# Changing a nanobody against a Bacillaceae XRE-family regulator

The target is a transcriptional regulator with an XRE-family HTH domain, from Bacillaceae.

Target sequence: MLDFEEMKLGRFFEDLRRMHRKSQDDLQTDANLDRRTISNLENDKTKPSFETLVKLACAYDMLPSELFLEMEKRTNLLECLKKNNTESE

Starting nanobody, numbered sequentially rather than by an antibody scheme: QVKLEESGGGLVQAGGSLRLSCAASERNSDRQAMAWFRQAPGAEREFVAVIKFTRDRTYYADSVKGRFTISRDNAKVTVYLQMNNLKREDTAVYFCAVIFSFVGLFDAEYYDYWGQGTQVTVSS

Computed backbone of the complex, before any changes:
Amino acid sequence: MLDFEEMKLGRFFEDLRRMHRKSQDDLQTDANLDRRTISNLENDKTKPSFETLVKLACAYDMLPSELFLEMEKRTNLLECLKKNNTESE
Amino acid sequence: QVKLEESGGGLVQAGGSLRLSCAASERNSDRQAMAWFRQAPGAEREFVAVIKFTRDRTYYADSVKGRFTISRDNAKVTVYLQMNNLKREDTAVYFCAVIFSFVGLFDAEYYDYWGQGTQVTVSS
């Protein structure tokens, strides 16, 4: 069973924003995302859609592949995927 | 450990050209970028140019845009900096560096490995 909260994606997204020196308001403008969407994502309240991930990558001048590579390095994504592959559903 | 070795520095008259090279001791296909920074006497290291290895996307400091070109050799982890129309203010020690991230490309503090530097001196 894939547990998105266990991946700790919210902290990754907050750290990424802070490393680019953007407020949530800056990112709302630059990514064309609602500030509430950004806040919910950073607090692990929602799962990111593909559209949200693409918009964030564009705002940071990153390829979507580069965003996923950073996510793999900085979160539990790969470990969560290994658990999913070894557990019955 | 990545070891970096710069070469190609020297003395050149204003308006001239130089080509710097940076050879890495190891071929690394991981998600990385390589950059050039420079440091004039009494100043902090400043970003010059970076190339990301995903699709060789490049970024330049405003002060060098249109005059400097960063590139790499796909067969080796060797990065070049072609410097054209050199100015006195380009005088500095030039460092090549490697970062294992796609975030923090313009900030020297995020770079993992550094070369020893090569002197570029531009005379009037």
């Amino acid at each position: 069973m894939l547990d998105f909260e266990e991946m700790k994606l919210g902290r990754f997204f907050e750290d990424l924003r802070r490393m680019h020196r953007k407020s949530q308001d800056d990112l709302q403008t630059d990514a064309n995302l609602d500030r509430r969407t950004i806040s919910n994502l950073e607090n692990d309240k929602t799962k990111p859609s593909f559209e949200t991930l693409v918009k964030l990558a564009c705002a940071y001048d990153m390829l979507p592949s580069e965003l996923f590579l950073e996510m793999e390095k900085r979160t539990n994504l790969l470990e969560c995927l290994k658990k999913n592959n070894t557990e019955s559903e | 450990q990545v070891k970096l070795e710069e070469s190609g520095g020297g003395l050149v008259q204003a308006g001239g050209s130089l080509r710097l090279s940076c050879a890495a001791s190891e071929r690394n296909s991981d998600r990385q970028a390589m950059a050039w920074f420079r440091q004039a006497p009494g100043a902090e290291r400043e970003f010059v140019a970076v190339i990301k290895f995903t699709r060789d996307r490049t970024y330049y400091a405003d002060s060098v845009k249109g005059r400097f070109t960063i590139s790499r050799d796909n067969a080796k982890v060797t990065v070049y900096l072609q410097m054209n129309n050199l100015k006195r203010e380009d005088t500095a020690v030039y460092f090549c560096a490697v970062i294992f991230s796609f975030v923090g490309l313009f900030d020297a503090e995020y770079y993992d490995y550094w070369g020893q530097g090569t002197q570029v001196t531009v005379s009037s």

All structures and binding outcomes described here are computed predictions, not measurements.

1. Compared with the template (the best design so far, here the starting nanobody), does D107Y improve binding? No, predicted binding is on a par. Binder Asp107, in CDR3, has no lasting contact, whereas tyrosine rests against target His20 and Arg21 and hydrogen-bonds to the His20 backbone. Binder Glu109 also gains a salt bridge to target Arg21. However, CDR2 loses contacts with target Asp61 and Glu66, which may cancel the gain. The template stays.

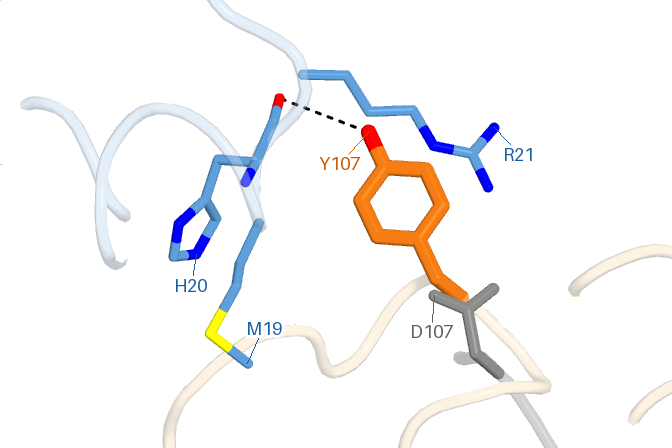
D107Y near target Met19, His20 and Arg21, with the old side chain gray, the new one orange and target residues blue. Throughout, dashed lines are the polar contacts of just the one model drawn; the text follows the consensus of the predictions, so the two can differ.

2. Is Y59M+S101W+Y110M harmful or helpful? Very harmful, the prediction suggests, and it is dropped. In the template, binder Tyr59 hydrogen-bonds to target Asp61, Ser101 hydrogen-bonds to target Glu70 and Arg74, and Tyr110 lies against target Met19. The new design cannot be placed reliably on the target. Lost hydroxyl groups or the bulk of tryptophan could be responsible, but the three changes cannot be separated.

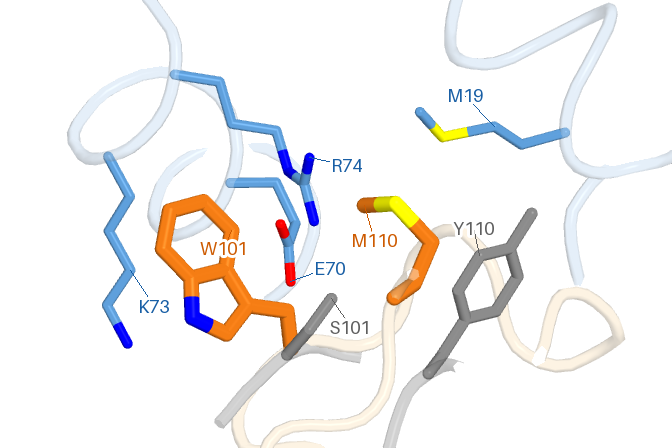
S101W and Y110M beside target Met19, Glu70, Lys73 and Arg74.

3. If F102Q is the only difference from the template, does binding remain the same? No, it is predicted to decrease sharply. Binder Phe102, in CDR3, lays its ring against Glu66, Leu69 and Glu70 on a target helix, and its backbone hydrogen-bonds to that Glu70. With glutamine, no dependable binding arrangement emerges. A flexible polar amide probably cannot replace the broad nonpolar ring, so phenylalanine stays.

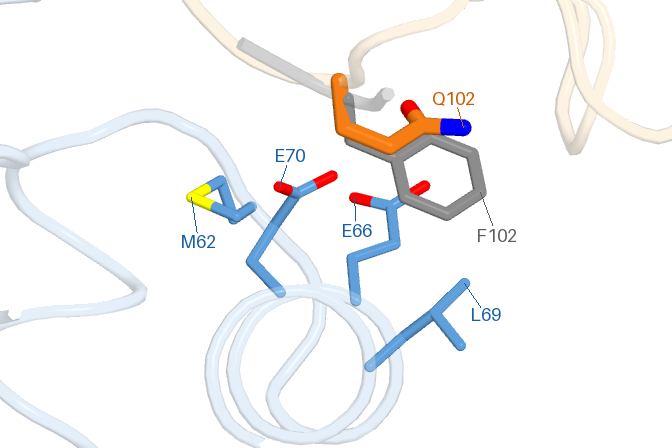
F102Q with target Met62, Glu66, Leu69 and Glu70.

4. Where does Q32K+K52R+D107Y stand relative to the template? Ahead in predicted binding, and it becomes the new template. In CDR2, Lys52 forms a salt bridge with target Glu66, whereas Arg52 hydrogen-bonds to the backbone of target Tyr60 and Asp61, a role suited to arginine's several donor groups. Binder Tyr107 covers target Met19, His20 and Arg21, while position 32 in CDR1 stays out of steady contact. Binder Val103 gains contact with target Met62 and Glu109 pairs with target Arg21, though Thr54 stops packing against target Glu66. Since D107Y alone is neutral, the gain seems to need at least one of its companions.

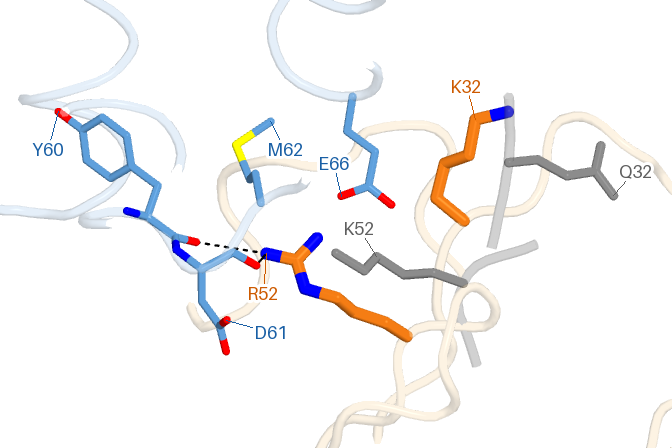
K52R and Q32K, shown with target Tyr60, Asp61, Met62 and Glu66.

5. Does the N28T version improve on the template's binding? No, computed binding is about equal, and the change is left out. Neither asparagine nor threonine at this CDR1 position keeps a contact with the target, which probably explains the lack of effect.

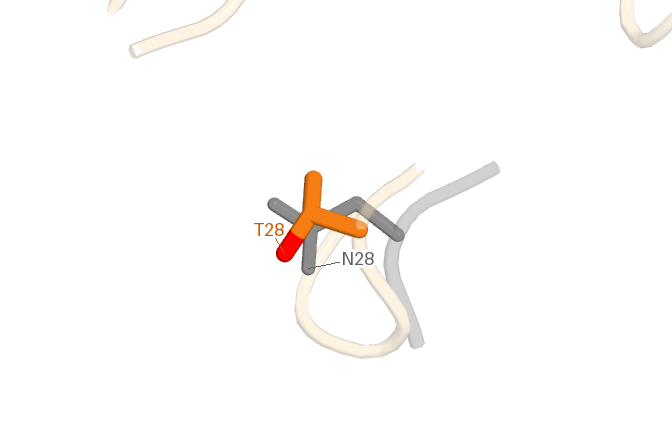
N28T, with no target residue close enough to draw.

6. Does Y59G harm or help? Neither, according to the prediction, so the template keeps Tyr59. Glycine removes this CDR2 residue's hydrogen bond and packing with target Asp61. Other contacts shift both ways: binder Arg52 gains a salt bridge to that aspartate and Arg57 bonds to its backbone, while Arg55 and Phe102 lose packing with target Leu63 and Leu69, respectively. The neighboring arginines may make up for the missing tyrosine.

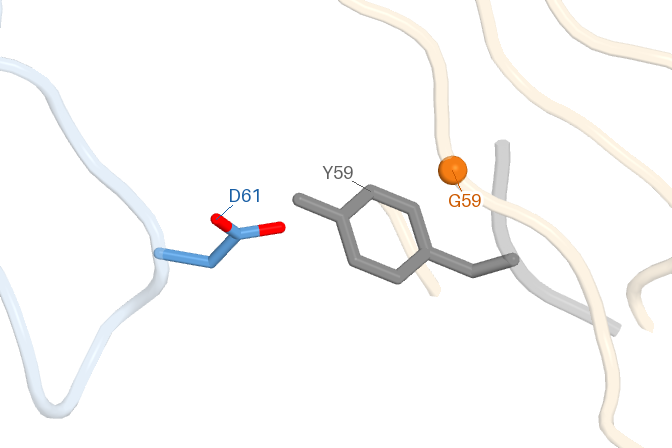
Y59G next to target Asp61.

7. With F102I+Y107F+Y110R as the only differences, does binding hold steady? No, modelled binding falls steeply, and the template stands. No trustworthy complex is found. The changes remove the binder's Phe102 ring from target Met62, Glu66, Leu69 and Glu70, take the hydroxyl off binder Tyr107, and put a charge where binder Tyr110 meets target Met19. Design 3 makes the loss of Phe102 a plausible cause, but it is not isolated here.

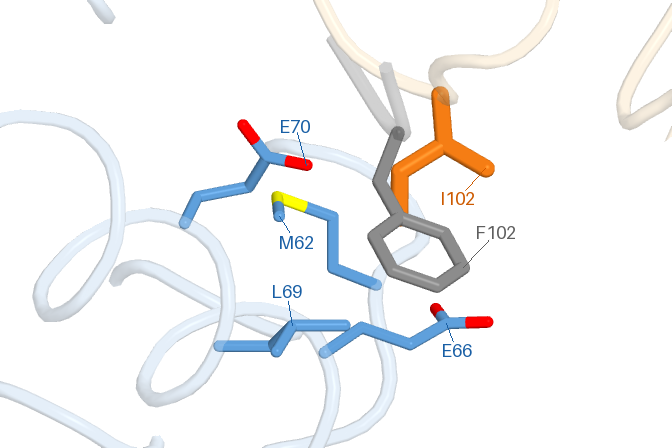
F102I among target Met62, Glu66, Leu69 and Glu70.

8. How does R55E place against the template? Behind it in predicted binding, so arginine stays. Binder Arg55, in CDR2, hydrogen-bonds to the backbone of target Asp61, leans on Leu63 and forms a salt bridge with Glu66. Glutamate only grazes target Leu63. Binder Arg52 picks up a bridge to target Glu66 but loses its bond to target Tyr60. A negative side chain probably suits this acidic patch poorly.

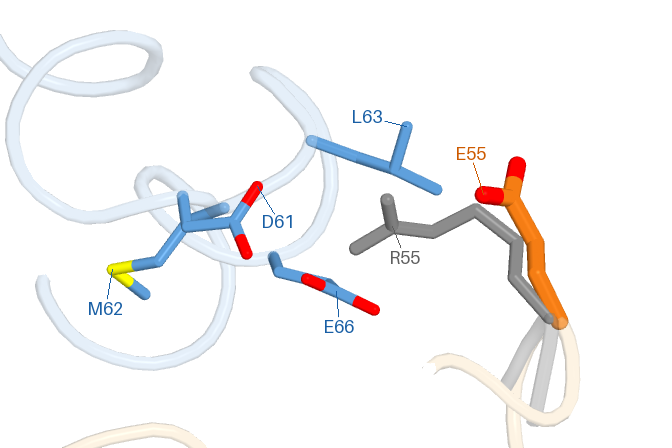
R55E with target Asp61, Met62, Leu63 and Glu66.

9. Compared with the template, does T54V+R55W+Y107D bind better? No, predicted binding declines greatly, with no reliable placement, and the design is discarded. Valine lacks the hydroxyl of binder Thr54, which hydrogen-bonds to target Glu66, and tryptophan cannot keep binder Arg55's salt bridge to the same residue. Aspartate at 107 removes the ring lying on target Met19, His20 and Arg21. Any of these losses may contribute.

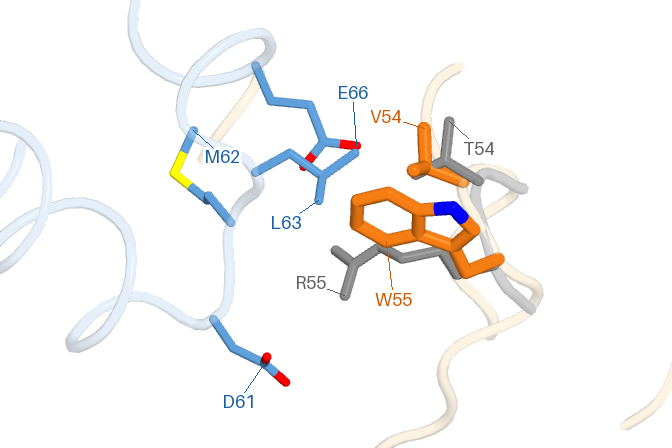
R55W and T54V laid onto the template's pose, with target Asp61, Met62, Leu63 and Glu66.

10. Is S101R helpful or harmful? Strongly harmful, as computed, so serine remains. Binder Ser101, in CDR3, hydrogen-bonds to target Glu70 and Arg74. Arginine instead presses against target Met19 and Arg74, bringing two positive charges together, and the backbone bond from binder Phe100 to target Lys73 disappears. Repulsion and lost hydrogen bonds likely outweigh the contacts that CDR2 gains with target Glu66.

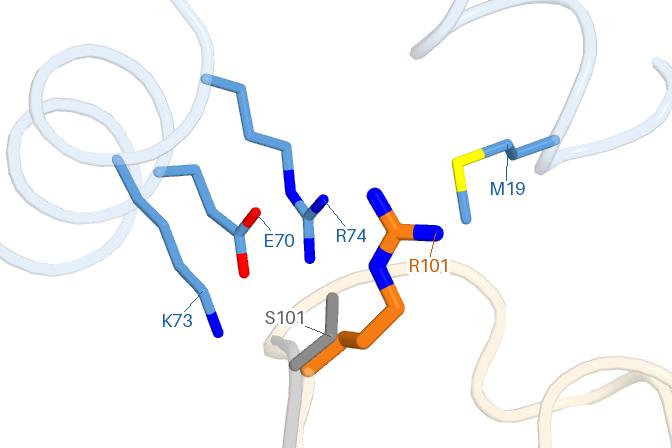
S101R beside target Met19, Glu70, Lys73 and Arg74.

11. If the template receives only N28T+R31I+F100M, is binding unchanged? No, it is expected to increase, and this design becomes the template. Binder positions 28 and 31 have no steady target contact before or after, and Met100 keeps the backbone hydrogen bond that Phe100 makes to target Lys73. Binder Arg52 gains a salt bridge with target Glu66. N28T alone is neutral, and the contacts do not reveal which change matters.

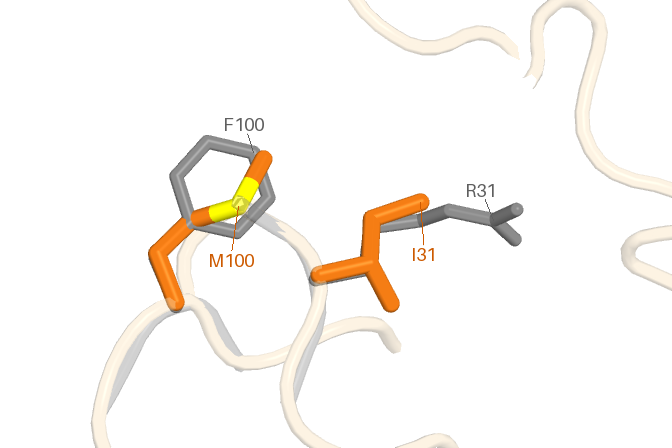
F100M and R31I, with no target residue near enough to show.

12. Where does R55N+F102V+Y110M stand against the template? Far behind in modelled binding, and it is set aside. No convincing bound arrangement appears. Asparagine cannot make binder Arg55's salt bridges to target Asp61 and Glu66, valine offers the target helix less surface than binder Phe102, and methionine replaces the ring on target Met19. Each change's share of the decline is unknown.

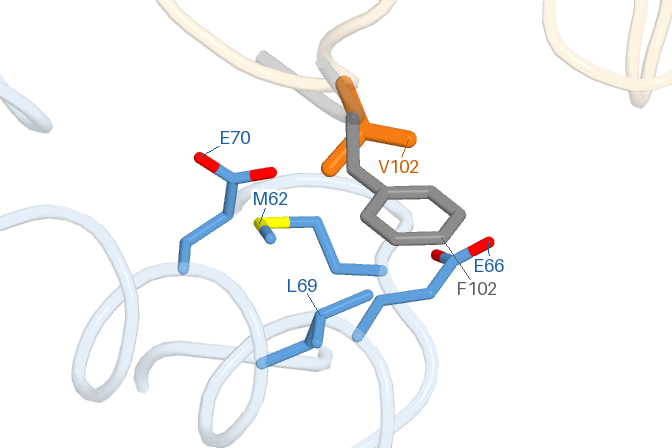
F102V with target Met62, Glu66, Leu69 and Glu70.

13. Does F106L give better binding than the template? No, the two are predicted to be on a par, and Phe106 stays. Neither side chain at this CDR3 position engages the target consistently. The salt bridge from binder Arg52 to target Glu66 is lost at no evident cost, which cautions against crediting it for the gain in design 11.

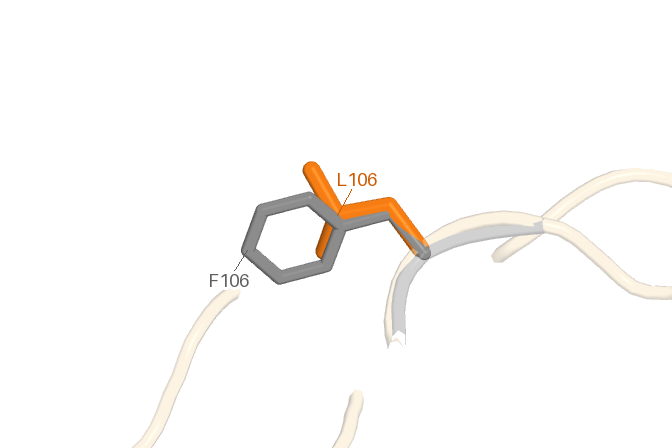
F106L, with no target residue within drawing distance.

14. Does R52N+R55K+G104D help or harm? It harms predicted binding severely, leaving no credible complex, and is not kept. In the template, binder Arg52 and Arg55 supply backbone hydrogen bonds and salt bridges around target Tyr60, Asp61 and Glu66. Asparagine has no charge, and lysine has fewer donor groups. Binder Gly104 just brushes target Met19 and His20, where aspartate may be hard to accommodate. No single cause can be picked out.

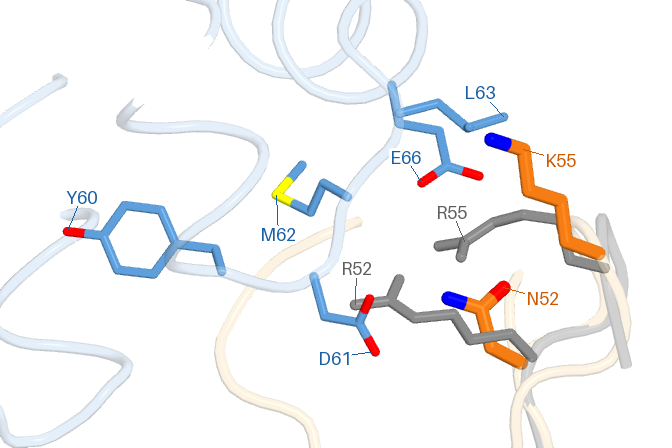
R55K and R52N laid onto the template's pose, with target Tyr60, Asp61, Met62, Leu63 and Glu66.

15. If Y107F is the sole difference, does binding remain the same? Yes, it is computed to stay about the same, and the template is retained. Phenylalanine still lies against target His20 and Arg21, although tyrosine's contact with target Met19 goes, as does binder Arg52's bridge to target Glu66. The hydroxyl appears dispensable.

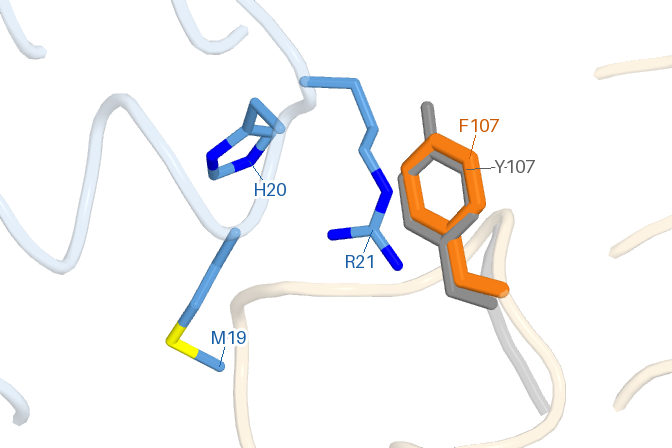
Y107F near target Met19, His20 and Arg21.

16. Where does T54R+R55Q+Y59Q sit relative to the template? Behind it in expected binding, so it is not carried forward. Binder Thr54's hydrogen bond to target Glu66 gives way to a salt bridge from Arg54, which also bonds to target Ser65. Binder Gln59 preserves tyrosine's contacts with target Asp61. Gln55, however, loses arginine's salt bridges and backbone bond and scarcely reaches target Leu63, while binder Arg52 and Arg57 rearrange their contacts. Together with design 8, this suggests that Arg55 is hard to replace, even with a new charge next door.

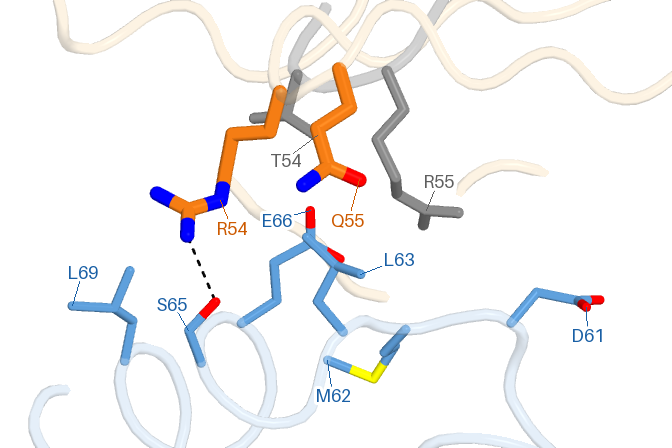
T54R and R55Q with target Asp61, Leu63, Ser65 and Glu66.

17. Is binding improved over the template in Y59R+V103Y+Y107E? No, it declines heavily in the prediction, and the template stays. The design has no well-defined position on the target. Binder Val103, in CDR3, nestles among target Leu16, Met19, His20, Met62 and Glu70, where tyrosine may be too large. The rings facing target Asp61 and target Met19, His20 and Arg21 also give way to charged side chains, so crowding is only one possible cause.

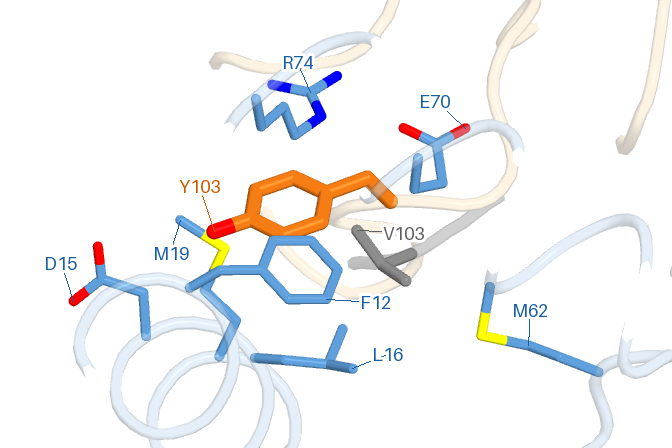
V103Y among target Phe12, Asp15, Leu16, Met19, Met62, Glu70 and Arg74.

18. Is F53W harmful or helpful? Helpful, the prediction indicates, and it enters the template. Neither ring at this CDR2 position makes steady contact with the target. Binder Ser101 regains a hydrogen bond to target Glu70, while binder Arg52, Thr54 and Arg55 lose polar contacts with target Tyr60, Glu66 and Asp61, respectively. These shifts do not explain the gain; an effect on loop shape is possible.

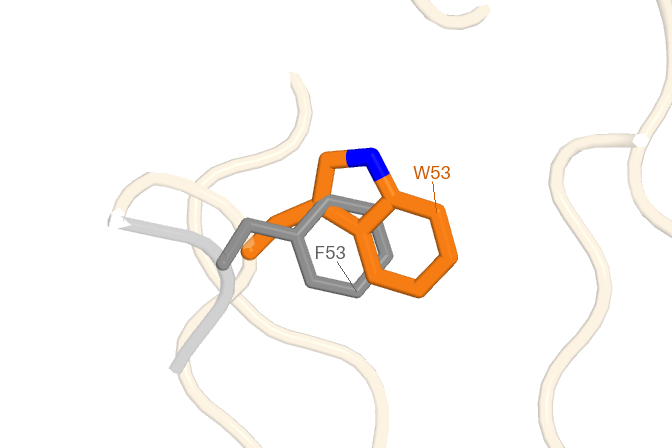
F53W, with no target residue close enough to appear.

Design 18 is the best overall, carrying N28T+R31I+Q32K+K52R+F53W+F100M+D107Y. It is predicted to bind far better than the starting nanobody, with moderate confidence in the modelled interface.

Final sequence: QVKLEESGGGLVQAGGSLRLSCAASERTSDIKAMAWFRQAPGAEREFVAVIRWTRDRTYYADSVKGRFTISRDNAKVTVYLQMNNLKREDTAVYFCAVIMSFVGLFYAEYYDYWGQGTQVTVSS

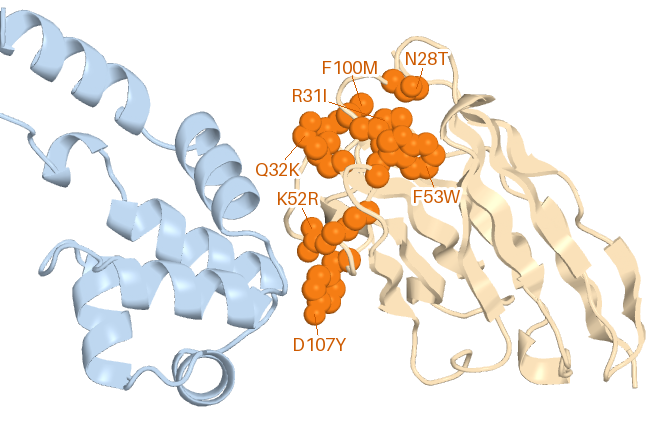
The final complex, with the target pale blue, the binder pale orange and side chains that differ from the start as orange spheres.

The predictions favor a binder whose CDR3 fits closely against the target's helices. They favor phenylalanine at 102 against target Glu66, Leu69 and Glu70, and a small hydrogen-bonding serine at 101 by target Glu70 and Arg74. Single changes support both. A compact nonpolar Val103 near target Leu16, Met19 and Met62, and Tyr110 on target Met19, also look worth keeping, though they are changed only in combinations. At binder position 107, either tyrosine or phenylalanine can cover target His20 and Arg21, with binder Glu109 pairing with that arginine.

In CDR2, the predictions favor positive, hydrogen-bonding side chains facing target Asp61 and Glu66. Binder Arg52, Arg55 and Arg57 supply them, with the clearest evidence for Arg55. Tryptophan is favored at binder position 53 despite its lack of steady contact, while positions 28, 59 and 106 tolerate the single changes tried. The things to avoid in the binder are a negative charge at 55, a bulky or positive side chain at 101, and the loss of the ring at 102.